# Interface mutations in an antibody Fv designed against a bacterial DUF6948 domain-containing protein

Target sequence: MIGKTCIIRTNSAGVFLGTVKERKGKEVLLTDARRIWYWDGAATLSQLANEGTSKPGNCKFPAPVAEVLLTEAIEIIPATEAAIASIAAVPAWKK

Starting Fv, numbered sequentially along each chain: VH: QVQLKESGPGILQPSQTLSLTCSFSGFYSKQAFALVSWIRQPSGKGLEWLAHIWLDDKTSYNPSLKSRLKISKDTSNNQVFLKITSVDTADTATYYCVQAEGQYWGQGTSVTVSS VL: DIVLTQSPGSLAVSLGQRATISCRASESLLKYSSNYLHWYQQKPGQPPKLLIYRASSPASGIPDRFSGSGSRTDFTLTINPVEADDVATYYCQQTKSTPWTFGAGTKLEIK

Computed backbone of the complex, before any changes:
């Protein structure tokens, strides 16, 4: 998992796409991390990790942060290159 | 925000090597390089995909030009490159760099191969 | 190589009317649950602009009068109503398999 770009579901802080820098227990340090606040165009995180989104305009993904420490990760799914490209092309959601 | 800008030689002679640079700006992370393609368009004609490079450096080439194409990247300088060897007049076109599956395009750079 | 056949090659439509552009693929563009077919608009002197992503999803900032439909091998771009700003060439593109390929284009004019 280290060095791979993954989708991470946390227990209570939502979902992220990021590059895994470190893992220790339930903690995951991500670089280039983008919160997946709301997604459309995929039924599940498994589909999102395999295909990305078929509806990027409906997604709400904020601008990435350089690093985030997730203190309670519950699943880590490596994303395909196609999924990473799809997600990266979603415009930054901001108010 | 992601902005792409192509640069190239403008004019070159047959048999020379065409070198193109795509420079990225206005992005927050190296995920902007997750997939970058080169596509060309001769004046008044359609679009032709040439090559792409993935975040993990996997590459694919249009087989009609494969032996002449080389795509590479320098993520520390936010650049993607394309080389086309042994050019001829059929390589005269506007060349675009494109991010992802066409979400962001550069403005293009015109290349003329003249004898 | 997957061949994309666009029809018609050119189309003249009155303002306020409906324009329909077809793209037919030589093999299915369905992978998983997505059709890897995209539509672009290109005006002279400009790069192509993505209109419709994966057959039916409008790109960011695209007006509702642009819509895409179809699946597998048969796809349609619909512009309704046509406005003066829509004079352009329209291309379909597939990204299911390399080499990625484009249709030959459809020129839309106002009559």
């Amino acid at each position: 998992m280290i060095g791979k770009t993954c989708i991470i579901r946390t227990n209570s802080a939502g979902v992220f796409l990021g590059t895994v820098k470190e893992r220790k227990g339930k903690e995951v340090l991500l670089t280039d991390a983008r919160r997946i606040w709301y997604w459309d165009g995929a039924a599940t995180l498994s589909q999102l990790a395999n295909e990305g989104t078929s509806k990027p305009g409906n997604c709400k993904f904020p601008a990435p942060v350089a690093e985030v420490l997730l203190t309670e990760a519950i699943e880590i799914i490596p994303a395909t290159e196609a999924a990473i490209a799809s997600i990266a092309a979603v415009p930054a959601w901001k108010k | 925000q992601v902005q792409l800008k192509e640069s190239g030689p403008g004019i070159l002679q047959p048999s020379q090597t065409l070198s193109l640079t795509c420079s990225f700006s206005g992005f927050y992370s190296k995920q902007a390089f997750a997939l970058v393609s080169w596509i060309r368009q001769p004046s008044g004609k359609g679009l032709e995909w040439l090559a792409h490079i993935w975040l993990d450096d996997k590459t694919s080439y249009n087989p009609s030009l494969k032996s002449r194409l080389k795509i590479s990247k320098d993520t520390s300088n936010n650049q993607v490159f394309l080389k086309i060897t042994s050019v001829d007049t059929a390589d005269t076109a506007t060349y675009y760099c494109v991010q992802a599956e066409g979400q962001y395009w550069g403005q293009g750079t015109s290349v003329t191969v003249s004898s | 190589d997957i061949v994309l056949t666009q029809s018609p090659g050119s189309l003249a439509v009155s303002l306020g009317q409906r324009a329909t552009i077809s793209c037919r693929a030589s093999e299915s563009l369905l992978k998983y649950s997505s059709n890897y077919l995209h539509w672009y608009q290109q005006k002279p002197g400009q790069p192509p602009k993505l209109l419709i992503y994966r057959a039916s999803s409008p790109a960011s900032g695209i007006p509702d009068r642009f819509s895409g439909s179809g699946s597998r091998t048969d796809f349609t771009l619909t512009i309704n109503p046509v406005e003066a700003d829509d004079v352009a060439t329209y291309y379909c593109q597939q990204t299911k398999s390399t080499p990625w390929t484009f249709g030959a284009g459809t020129k839309l004019e106002i009559k």

All structures and binding effects described here come from computation rather than measurement.

## CDR-L2 and the VH loops

Round 1 tests VL Y53→F/R54→Y. Framework residue VL Y53 rests against target S54 and P56, while VL R54 touches target S54 and hydrogen-bonds to the target E51 backbone. The variant's predicted affinity probably sinks far below the running best. No reliable complex emerges. Losing arginine's hydrogen bond is a plausible cause, although the missing tyrosine hydroxyl may contribute.

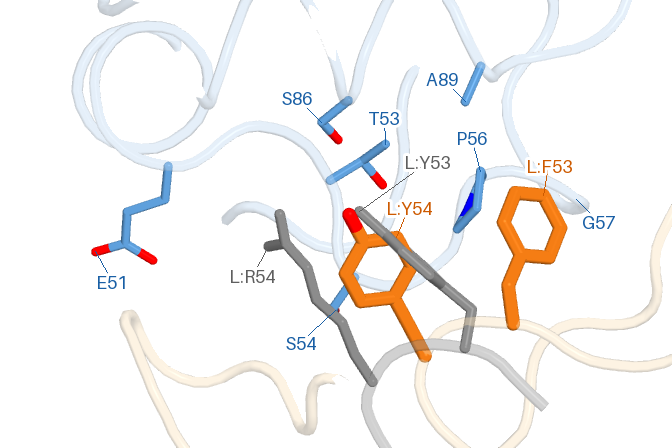
VL Y53→F/R54→Y near target E51, S54 and P56, with old side chains gray, new ones orange and target residues blue. Dashes in these pictures mark polar contacts in a single prediction; some don't hold up in repeat predictions, and the text doesn't count them.

Round 2 pairs VH L35→R, at a leucine contacting target A85, with VL R54→L. Predicted binding deteriorates sharply, and the Fv cannot be placed with confidence. Either mutation could be responsible, since one brings charge to a nonpolar contact and the other removes a hydrogen-bond donor.

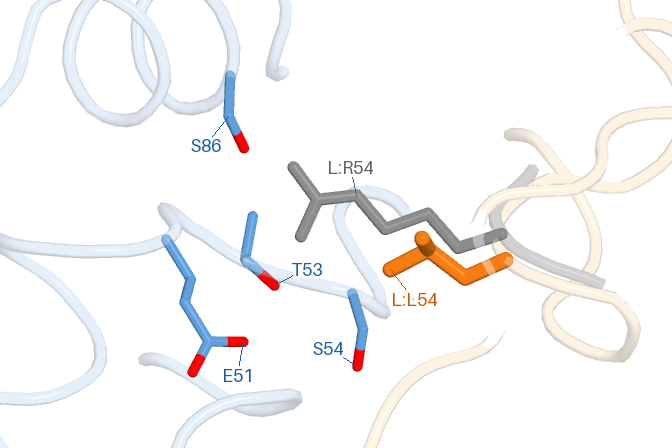
VL R54→L, overlaid on the earlier pose, near target E51 and S54.

Round 3 makes VH W54→Y in CDR-H2, where tryptophan lies against target E81 and A82. Modelled affinity seems about the same as that of the running best, and the mutation is not kept. Tyrosine retains only the E81 contact, suggesting that the larger ring's reach to A82 adds little.

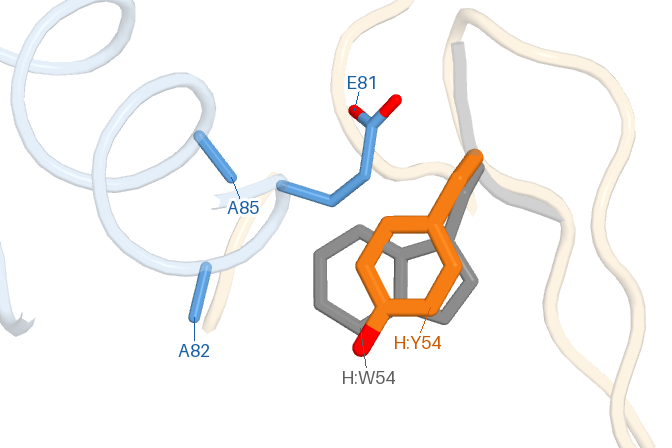
VH W54→Y beside target E81, A82 and A85.

Round 4 combines VH L35→P/A100→K/Y104→W. VH L35 meets target A85, VH A100 grazes target A85 and A89, and VH Y104 grazes target A89 and P91. Computed affinity probably falls far below the running best. No dependable pose is found. Proline may distort CDR-H1, or lysine may crowd the target's alanine-rich helix.

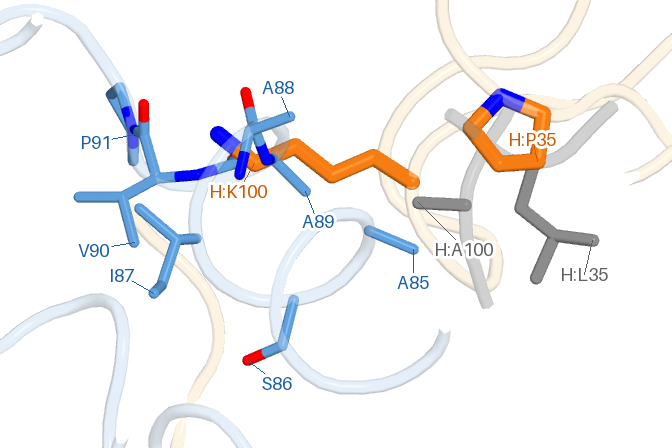
VH A100→K and L35→P, overlaid on the earlier pose, near target A85 and A89.

## CDR-H1, CDR-H3 and neighbouring loops

Round 5 introduces VH S29→T, at a serine touching target D32 and P64. Predicted binding improves, and this becomes the running best. Threonine keeps both contacts, while VH Q31 gains target I84 and VL S34 loses its hydrogen bond to target E51. The added methyl may settle the loop, but the contacts offer no clear explanation.

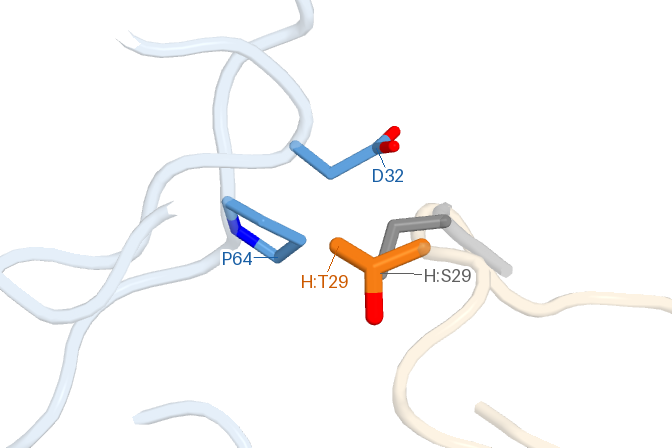
VH S29→T beside target D32 and P64.

Round 6 applies VH Q31→L/W54→L/A100→G. VH Q31 hydrogen-bonds to the target D32 backbone and touches target I84. VH W54 meets target E81 and A82, and VH A100 skims target A85 and A89. Predicted affinity appears higher, and all three mutations carry forward. VH L31 now lies against target R34, P64 and A88, VH L54 keeps E81, and glycine makes no consistent contact. Nonpolar packing by VH L31 and extra room beside the helix are plausible benefits, though neither is isolated.

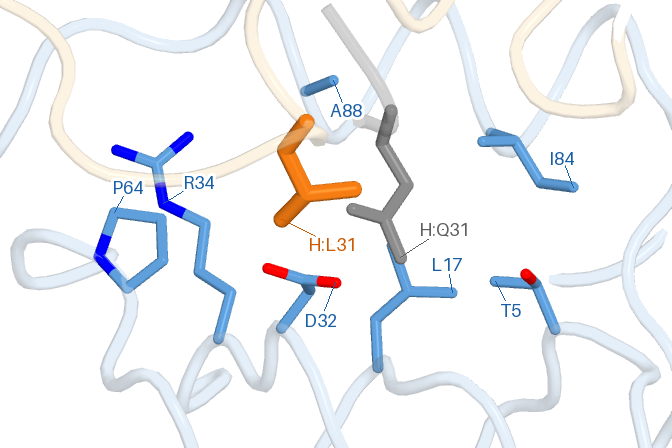
VH Q31→L among target D32, R34, P64, I84 and A88.

Round 7 tries VH L55→F/Y104→W. VH L55 brushes target T5 and I84, while VH Y104 now touches target A89 and hydrogen-bonds to its backbone. Modelled affinity probably drops below the running best. Phenylalanine sits more firmly against T5 and I84, and tryptophan reaches target P91. However, the A89 hydrogen bond disappears and VH L31 leaves target P64, losses that may outweigh the added packing.

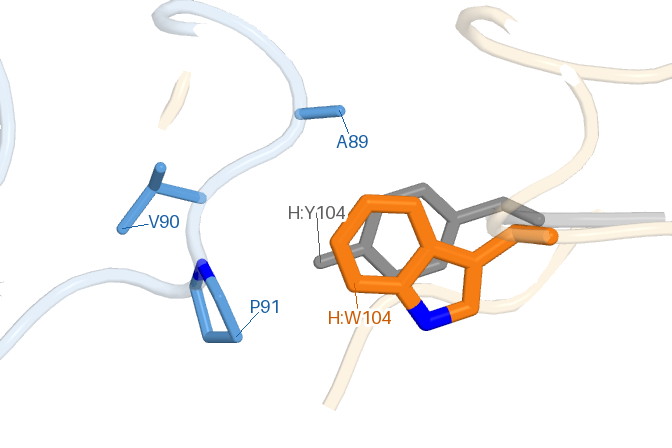
VH Y104→W beside target A89, V90 and P91.

Round 8 joins VH Q103→R, at a contact with target A89, to VL Y32→G, which removes a ring lying against target N50 and E51. Predicted binding holds roughly steady, so neither is retained. The Fv repositions, with arginine meeting target P56, glycine making no lasting contact, and CDR-H1 trading contacts at target P64 for others at I84, A85 and A88. Gains and losses may cancel.

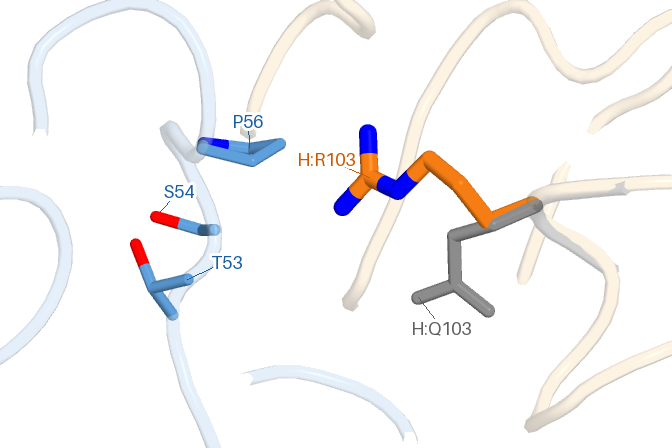
VH Q103→R near target T53, S54 and P56, with the old binder overlaid on the new pose.

## Around target E51 and E81

Round 9 tests VH K30→A/VL R54→V. VH K30 touches target D32 and forms a backbone hydrogen bond with it, while VL R54 bonds to the target E51 backbone. Computed affinity seems far lower than that of the running best. No credible complex is obtained. Both mutations remove a positive charge near an acidic target residue, so their effects cannot be separated.

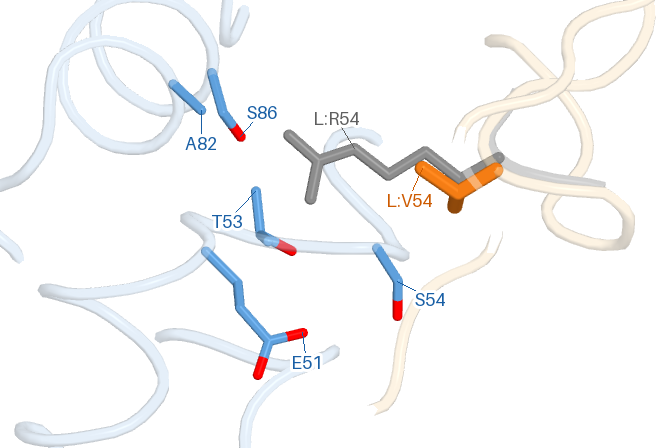
VL R54→V, overlaid on the earlier pose, near target E51 and S54.

Round 10 makes VL R54→Q alone, replacing the same partner of the target E51 backbone. Predicted affinity probably falls far below the running best. Again there is no reliable pose. Glutamine can donate hydrogen bonds but is shorter and neutral, so arginine's reach, charge or both appear necessary. Losing that arginine could also explain rounds 1, 2 and 9.

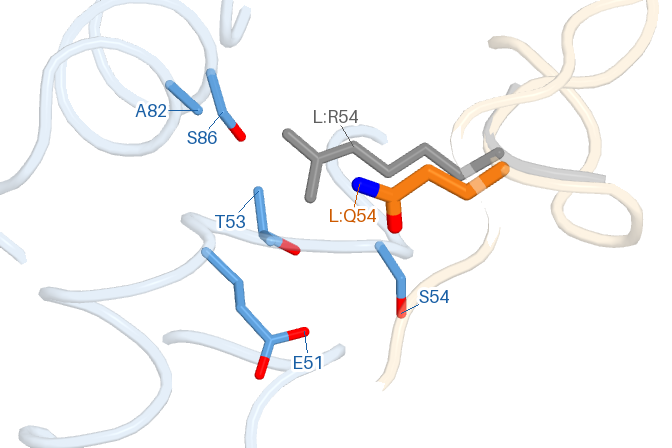
VL R54→Q, overlaid on the earlier pose, near target E51, T53 and S54.

Round 11 combines VH A34→L/K58→N. VH A34 lightly touches target I84, A85 and A88, and VH K58 forms a salt bridge with target E81. Predicted binding deteriorates greatly. Leucine contacts A88, asparagine loses the salt bridge, VH L31 leaves target P64 and A88, and VH Y104 loses its hydrogen bond. Crowding at the helix and the lost charge pair are both plausible causes.

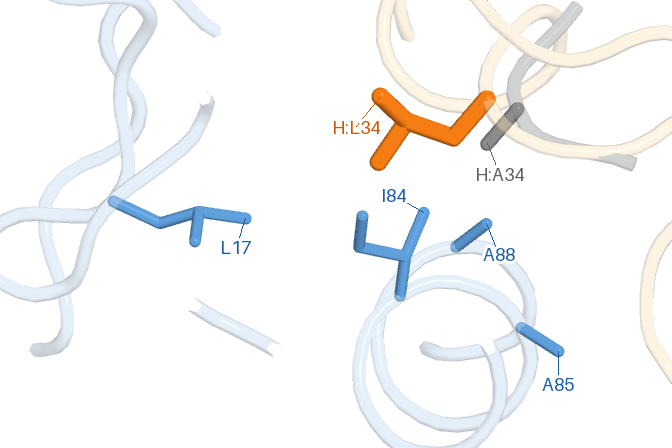
VH A34→L facing target L17, I84, A85 and A88.

Round 12 introduces VH L54→K/VL S33→Q. VH L54 rests against target E81, and VL S33 hydrogen-bonds to target Q47 and E51. Modelled affinity appears higher, making this the running best. Lysine stays against E81, while glutamine lies along Q47 and keeps a backbone hydrogen bond with E51. The Fv resettles, moving VH L31 from target P64 and A88 to T5 and I84. Lysine may complement E81's charge, although no salt bridge is seen and neither mutation is tested alone.

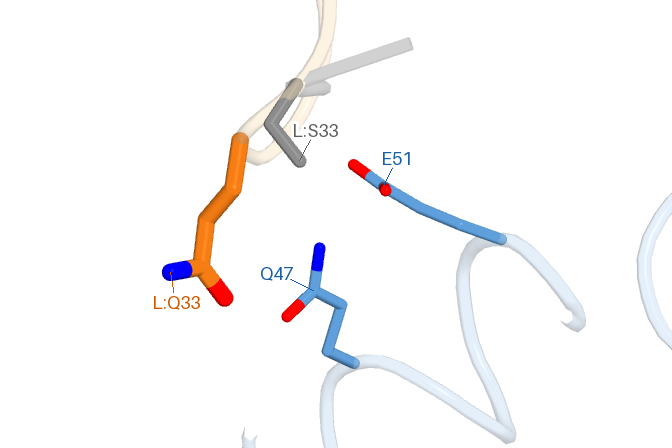
VL S33→Q beside target Q47 and E51.

## CDR-H1 and the surrounding rim

Round 13 applies VH Y28→L/T29→V/A34→P. VH Y28 contacts target P64 and A92, VH T29 meets target A88, and VH A34 sits against target I84 and A85. Computed affinity probably sinks far below the running best. The binding orientation becomes uncertain, perhaps because losing the ring and adding a proline disturb how CDR-H1 fits.

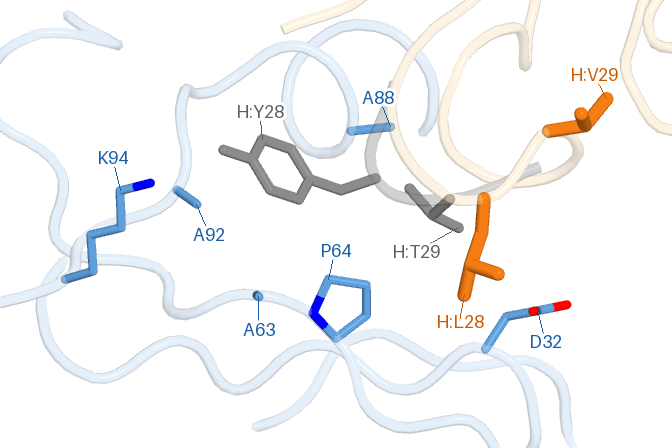
VH Y28→L/T29→V, overlaid on the earlier pose, near target P64, A88 and A92.

Round 14 tries VH A32→S/D56→I with VL S34→T. VH A32 grazes target A88, VH D56 lies near the like charge of target E81, and VL S34 hydrogen-bonds to target E51 through both backbone and side chain. Predicted binding weakens sharply. Serine still grazes A88, isoleucine skims E81, and threonine loses the backbone bond. VH F27 displaces VH Y28 at target P64 and A92. Any relief of charge repulsion is apparently outweighed by these disturbances.

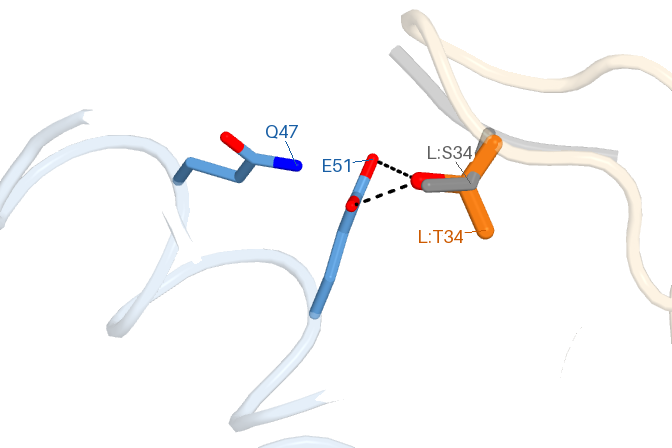
VL S34→T beside target Q47 and E51.

Round 15 tests VH Y28→F/L31→P/E101→D. VH Y28 touches target P64 and A92, VH L31 nestles among target T5, L17, D32 and I84, and VH E101 meets target A82. Predicted affinity seems far lower than that of the running best. Phenylalanine merely brushes target A88, proline also moves to A88, and aspartate hardly reaches A82. VL Y32 and Q33 lose contacts too, suggesting that a reshaped CDR-H1 unsettles the wider interface.

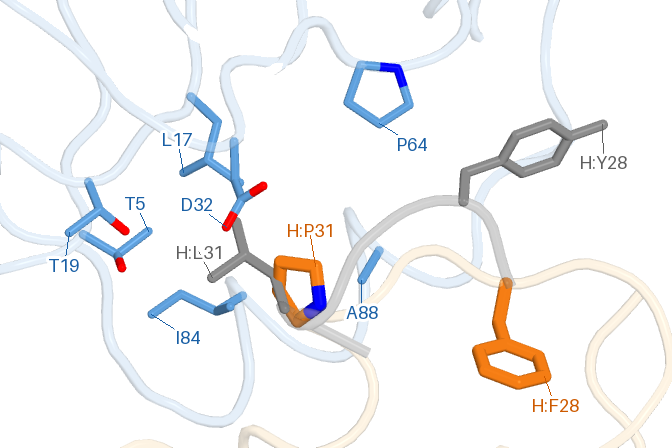
VH L31→P/Y28→F near target T5, L17, P64, I84 and A88.

Round 16 pairs VH G100→S, at a glycine skimming target A85, with VL S60→R, at a serine skimming target P56 and G57. Modelled affinity probably drops far below the running best. Serine hydrogen-bonds to the A85 backbone and arginine reaches target P91, but the Fv moves and VH Y28 and T29 lose their contacts with target P64, A92 and A88. The new interactions seemingly come at the expense of the CDR-H1 fit.

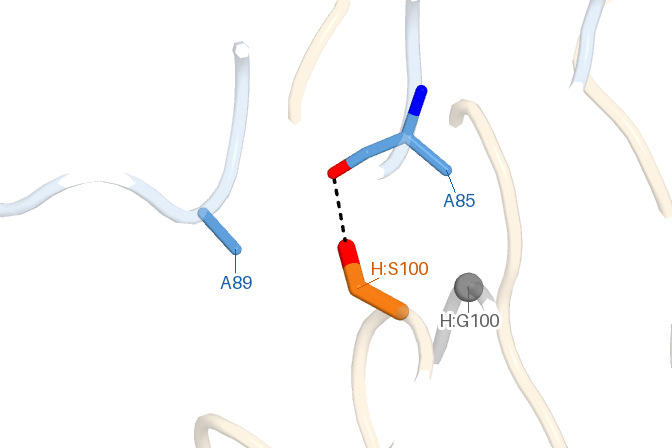
VH G100→S beside target A85 and A89.

## The interface as a whole

The overall best is the round 12 design, predicted to bind far better than the start. It carries VH S29→T/Q31→L/W54→K/A100→G and VL S33→Q.

Final sequence: VH: QVQLKESGPGILQPSQTLSLTCSFSGFYTKLAFALVSWIRQPSGKGLEWLAHIKLDDKTSYNPSLKSRLKISKDTSNNQVFLKITSVDTADTATYYCVQGEGQYWGQGTSVTVSS VL: DIVLTQSPGSLAVSLGQRATISCRASESLLKYQSNYLHWYQQKPGQPPKLLIYRASSPASGIPDRFSGSGSRTDFTLTINPVEADDVATYYCQQTKSTPWTFGAGTKLEIK

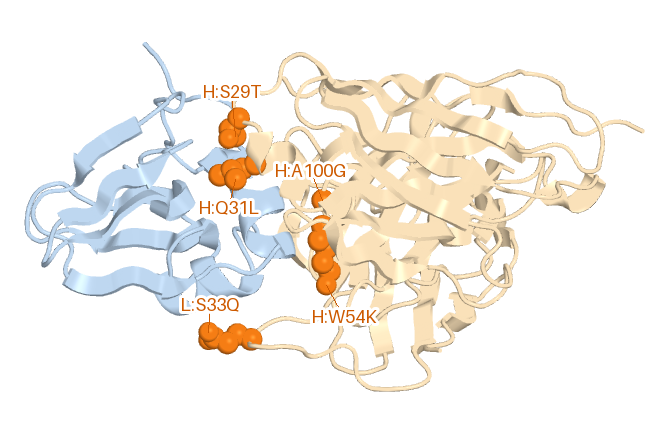
The final complex, with the target pale blue, the binder pale orange and side chains that differ from the start as orange spheres.

The predictions favor a polar grip on target E51. The clearest requirement is VL R54, which in the final model forms both a salt bridge and a backbone hydrogen bond there, supported by VL Q33 and S34.

On the VH side, they favor close packing around the target's alanine-rich helix. This involves tyrosine at VH 28 against target P64 and A92, threonine at VH 29 against A88, and leucine at VH 31 against T5, L17 and I84. Small residues at VH 34 and 100 appear to suit the helix face, with VH Y104 hydrogen-bonding to target A89. Near target E81, VH 54 accommodates varied side chains, with lysine in the best design.

The predictions argue most directly against replacing VL R54. On the weaker evidence of combined mutations, they also disfavor prolines in CDR-H1, larger side chains at VH 34 or 100, removal of VH K58, and new contacts that dislodge VH Y28 or L31.